Researcher: The target is a CBM-cenC domain-containing protein from the PVC group.

Target sequence: MSPYLFNFSFFHTLHAQRFTLHVLLTAGFLLTATAAWAGSNLVVNGHFSDTNEFLHGWKYNYEDTGNELMAGNHGYVAVINEGSRRHVLSLKANKSLLWEVGQGVMVDSDPLPVTPGGRYTLTVSAKSTGPDCRILVEGYRWRPGVKPHANPKLKEVRKCYRFAQVYFGAEKAGTMGGITPAMGWSKASQTFPDIKMSKMAKTNFDKIQFLVVHIAAFNGTWKDPEWVYLYVDDVNLERINK

Starting minibinder: MDDVGKLLNYVNQMTEKESESFLALLKENEGKFSNKMKDRHKITFTTEKGETLTGRMTKKEAKELMEMAEDNIKEARM

Modeller: All structures and binding effects here are computed, not measured.

Researcher: The first variant carries Asn9→Gln, Met68→Val and Glu70→Asp. Binder Asn9 rests against target Phe163, Met68 against target Lys159, and Glu70 pairs with target Arg158. How does complex formation respond?

Modeller: It is predicted to be strongly disfavoured, with no reliable binding arrangement. Shortening residues 68 and 70 may put their partners out of reach, but no single edit can be blamed.

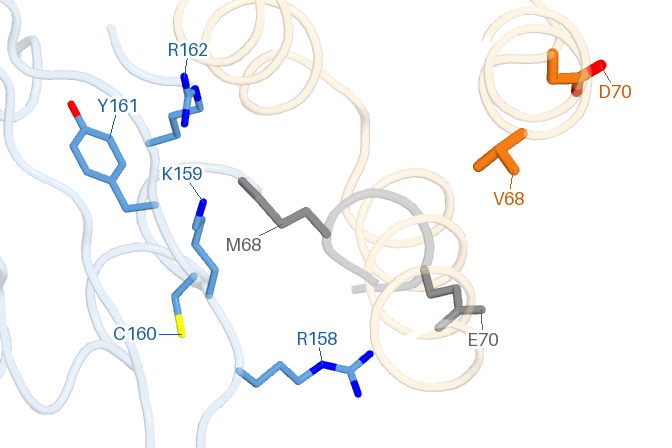
Met68→Val and Glu70→Asp overlaid on the earlier pose near target Arg158 to Arg162, with old side chains gray, new ones orange and target residues blue. Dashes in these pictures mark polar contacts in a single prediction; only those that persist from model to model count as bonds in the text.

Researcher: Take Asp3→Glu, Glu67→Arg and Ala76→Glu. Asp3 hydrogen-bonds to target Thr175, Glu67 engages target Arg143 and Arg158, and Ala76 grazes target Met200. Is affinity gained or lost?

Modeller: Much predicted affinity is lost, and the placement becomes uncertain. Putting arginine beside two target arginines is a plausible cause, though untested alone.

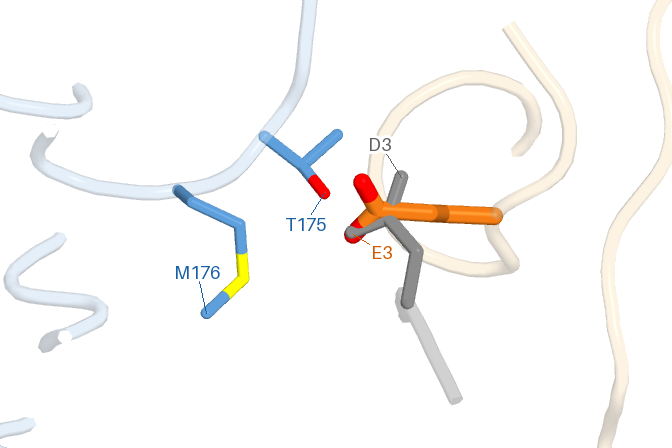
Asp3→Glu overlaid on the earlier pose, beside target Thr175 and Met176.

Researcher: Gly5, in the binder's first helix, just brushes target Thr175. Does Gly5→Asp reduce binding?

Modeller: Yes, sharply, in the prediction. No dependable pose emerges, and glycine's faint contact doesn't explain why.

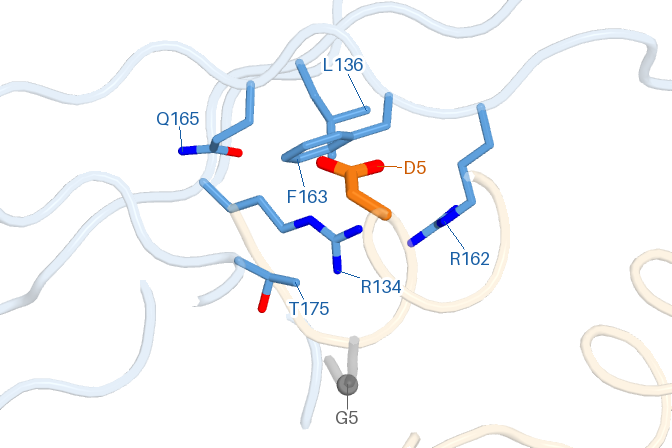
Gly5→Asp overlaid on the earlier pose, near target Arg134, Arg162 and Thr175.

Researcher: Asp71, in the third helix, forms salt bridges with target Arg141 and Arg158. Is Asp71→Glu a gain or a loss?

Modeller: Seemingly a large loss, with no trustworthy complex predicted. The charge is unchanged, so the extra methylene probably fits poorly against these arginines.

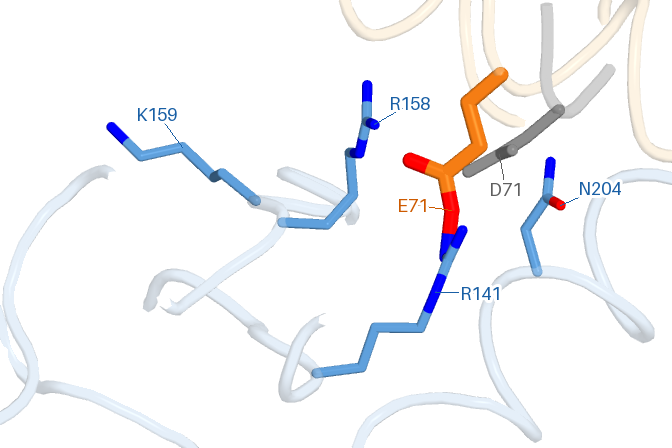
Asp71→Glu with target Arg141, Arg158, Lys159 and Asn204.

Researcher: Leu8, in the first helix, lies against target Arg162. I need a binder at least as good as the incumbent. Does Leu8→Ile clear that bar?

Modeller: No, its predicted binding falls short. Isoleucine still meets Arg162, but binder Lys60 leaves target Leu154, and binder Lys74 approaches the like-charged target Arg158. Branching near the backbone may seat the helix less well.

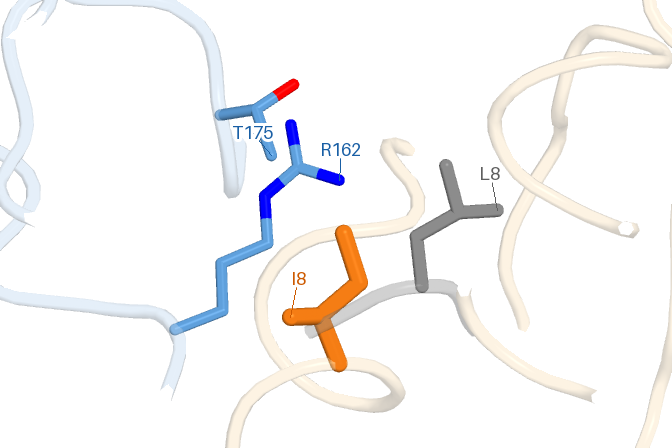
Leu8→Ile with target Arg162 and Thr175.

Researcher: Consider Asn12→Gln, Lys38→Phe and Asp71→Asn. Asn12 touches target Tyr161 and hydrogen-bonds to Arg162's backbone, loop residue Lys38 pairs with target Glu100, and Asp71 has its arginine bridges. What happens to the strength of the complex?

Modeller: Nothing notable is predicted, so the starting design stays. The pose shifts: Gln12 adds backbone hydrogen bonds to target Ala201 and Asn204, Phe38 meets target Trp99, and Asn71 hydrogen-bonds to Arg158. These may offset the salt bridges lost at binder positions 38, 70 and 71.

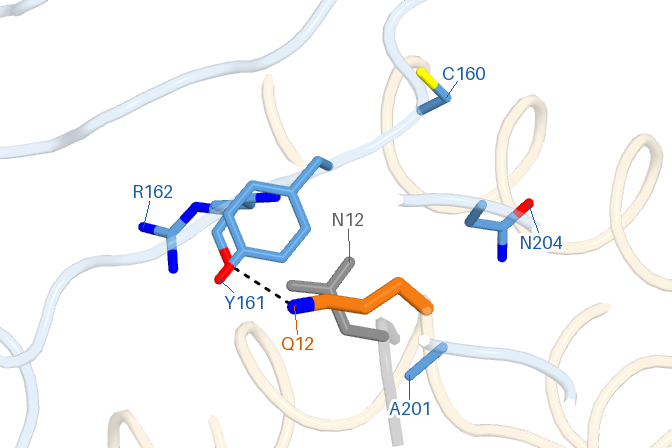
Asn12→Gln with target Tyr161, Arg162, Ala201 and Asn204.

Researcher: Predict the outcome of Leu8→Phe, Asn9→Gly and Met68→Arg. The original residues touch target Arg162, Phe163 and Lys159, respectively.

Modeller: Complex formation is predicted to be heavily disfavoured, leaving no credible pose. Glycine could loosen the helix, and arginine could repel Lys159, but the effects can't be separated here.

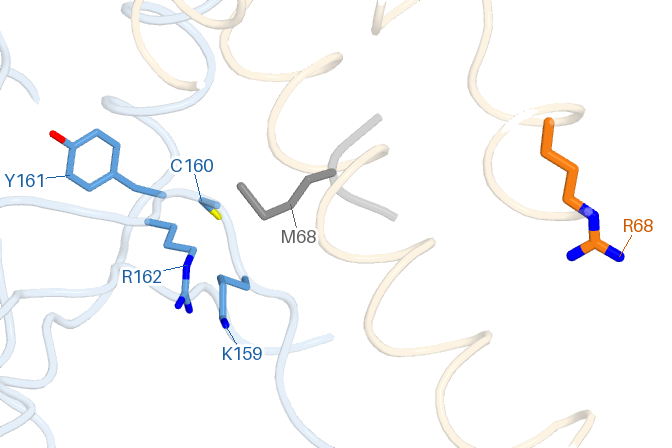
Met68→Arg overlaid on the earlier pose, beside target Lys159 to Arg162.

Researcher: What about affinity with Lys6→Glu, Glu16→Gln and Asn72→Asp? Lys6 has no lasting contact, Glu16 skims target Met200, and Asn72 touches Met200 and hydrogen-bonds to target Asn204.

Modeller: Computed affinity falls steeply, and the binder finds no convincing position. One possibility is that Asp72 puts a charge against greasy Met200 while giving up the amide's hydrogen-bond donor.

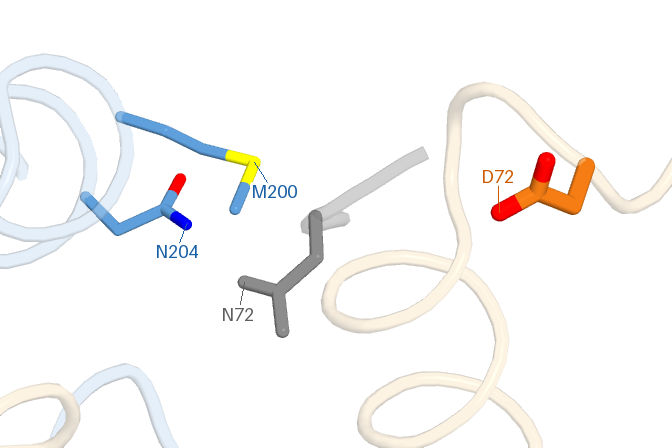
Asn72→Asp overlaid on the earlier pose, beside target Met200 and Asn204.

Researcher: Does Leu8→Phe alone, replacing the leucine against target Arg162, reduce binding?

Modeller: No, it greatly increases predicted binding, and this variant becomes the incumbent. Phe8 keeps the Arg162 contact, while binder Asn9 leaves target Phe163. A flat aromatic ring probably suits arginine better than leucine or isoleucine does, perhaps through a cation–π interaction. That points to the accompanying edits as the trouble in the earlier Phe8 variant.

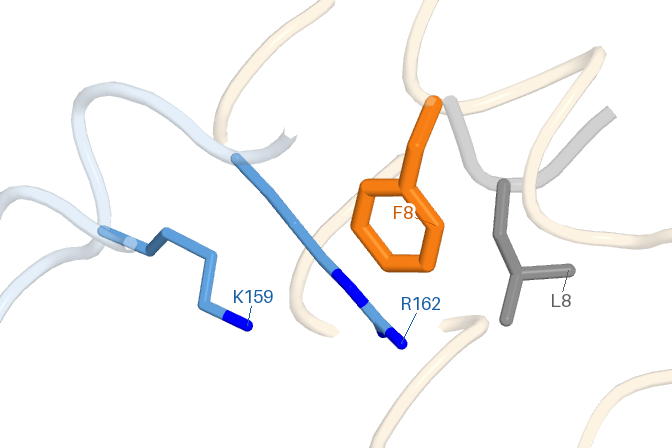
Leu8→Phe with target Lys159 and Arg162.

Researcher: With Phe8 in place, Gly5 has no persistent target contact. In your view, is Gly5→Asp now a gain or a loss?

Modeller: Seemingly a heavy loss again, without a dependable predicted pose. The contacts offer no explanation.

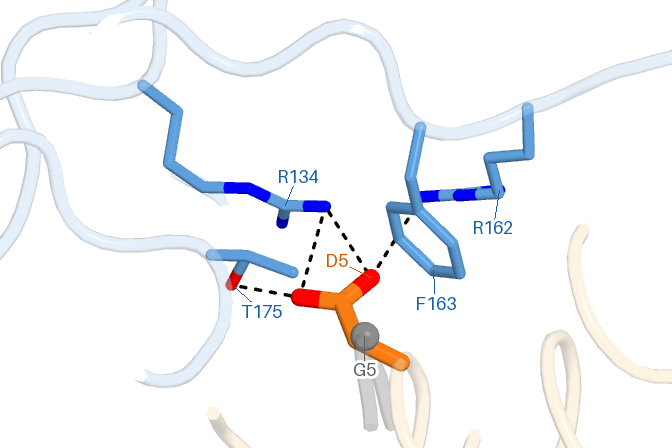
Gly5→Asp with target Arg134, Arg162, Phe163 and Thr175.

Researcher: Ala76, in the third helix, now sits against target Met200. Does Ala76→Ile at least match the incumbent?

Modeller: No, it is predicted to bind less well. Ile76 still touches Met200, and binder Asp2 reaches target Met176, but binder Met68 loses its contact with target Tyr161. The added bulk may nudge the helix away.

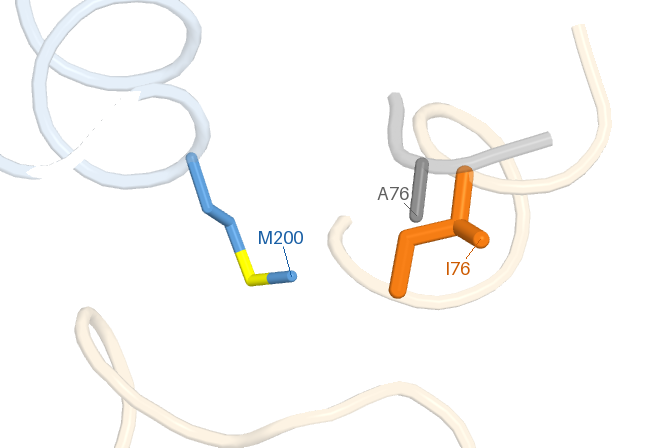
Ala76→Ile beside target Met200.

Researcher: Combine Gly5→Asp, Lys6→Arg and Gln13→Phe. Gly5 lacks a regular partner, Lys6 now lies against target Ala173 and Gly174, and Gln13 grazes target Ser198. What does that do to the complex?

Modeller: It strengthens the modelled complex, and all three edits carry forward. Asp5 forms salt bridges with target Arg134 and Arg162 and touches Thr175, which Arg6 only brushes. Phe13 settles against target Asp194, Lys196 and Met197. Since Gly5→Asp alone fares badly twice, its bridges seem to depend on the other edits. Phe13 might provide an anchor, but its share isn't isolated.

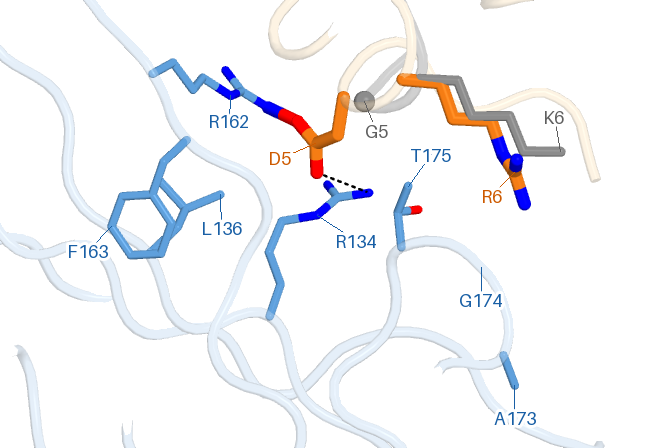
Gly5→Asp and Lys6→Arg near target Arg134, Arg162 and Ala173 to Thr175.

Researcher: Met37, in a binder loop, leans on target Gly102 and Gln103. How does Met37→Pro affect complex formation?

Modeller: It is predicted to leave it essentially unaffected, so Met37 stays. Proline touches the same residues, suggesting that this loop contact doesn't need a long side chain.

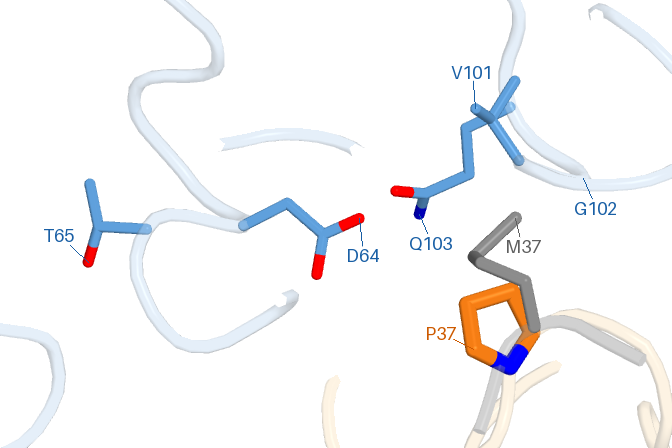
Met37→Pro near target Val101, Gly102 and Gln103.

Researcher: Met68, in the third helix, lies across target Lys159 and Tyr161. Does Met68→Lys gain or lose affinity?

Modeller: It loses a great deal of predicted affinity, with no reliable placement. Methionine's long, uncharged chain probably suits the tyrosine ring and lysine's hydrocarbon stem, whereas another lysine brings repulsion. The earlier variants containing valine or arginine here fit that reading.

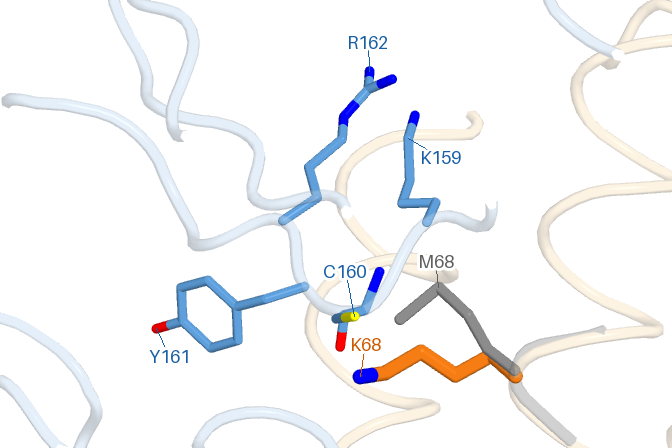
Met68→Lys overlaid on the earlier pose, beside target Lys159 to Arg162.

Researcher: Glu61, in the same helix, makes only glancing contact with target Arg162. Does Glu61→Trp reduce binding?

Modeller: Yes, predicted binding drops severely and the pose becomes uncertain. So light a contact explains little, though tryptophan may crowd the site or remove a helpful negative charge.

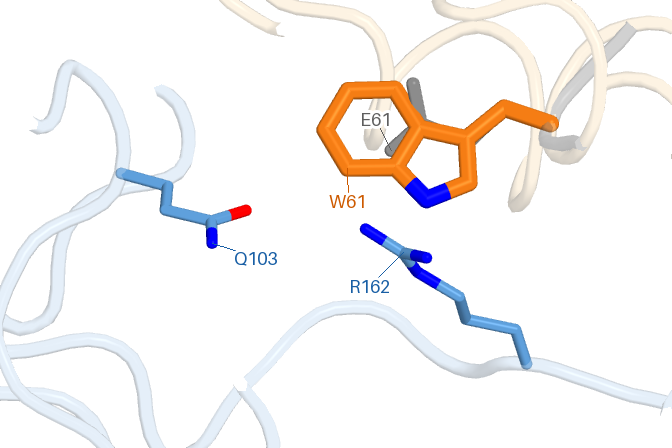
Glu61→Trp overlaid on the earlier pose, near target Gln103 and Arg162.

Researcher: Which design comes out best overall?

Modeller: The one carrying Gly5→Asp, Lys6→Arg, Leu8→Phe and Gln13→Phe. It has a confidently modelled interface and is predicted to bind far better than the start.

Final sequence: MDDVDRLFNYVNFMTEKESESFLALLKENEGKFSNKMKDRHKITFTTEKGETLTGRMTKKEAKELMEMAEDNIKEARM

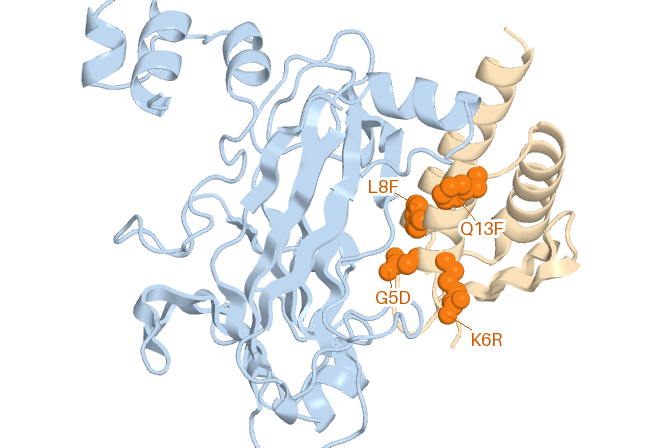
The final complex, with the target pale blue, the binder pale orange and side chains that differ from the start as orange spheres.

Researcher: What does this target want from a binder?

Modeller: The predictions favour acidic side chains facing its basic surface. Binder Glu64, Glu67, Glu70 and Asp71 meet target Lys159, Arg143, Arg158 and Arg141, while binder Glu75 pairs with target Lys207. Position 71 appears to prefer a short side chain. In the same helix, Met68 covers target Lys159 and Tyr161, neutral Asn72 hydrogen-bonds to target Asn204, and small Ala76 fits against target Met200.

In the first helix, the clearest predicted gain is aromatic Phe8 against target Arg162. Binder Asn12 contacts target Tyr161, Met197 and Ser198, and Asp5 is favoured only in the variant that also has Arg6 and Phe13.

The predictions argue against positive charge at 68 and probably 67, isoleucine at 8 or 76, glutamate at 71, tryptophan at 61, and aspartate at 5 on its own.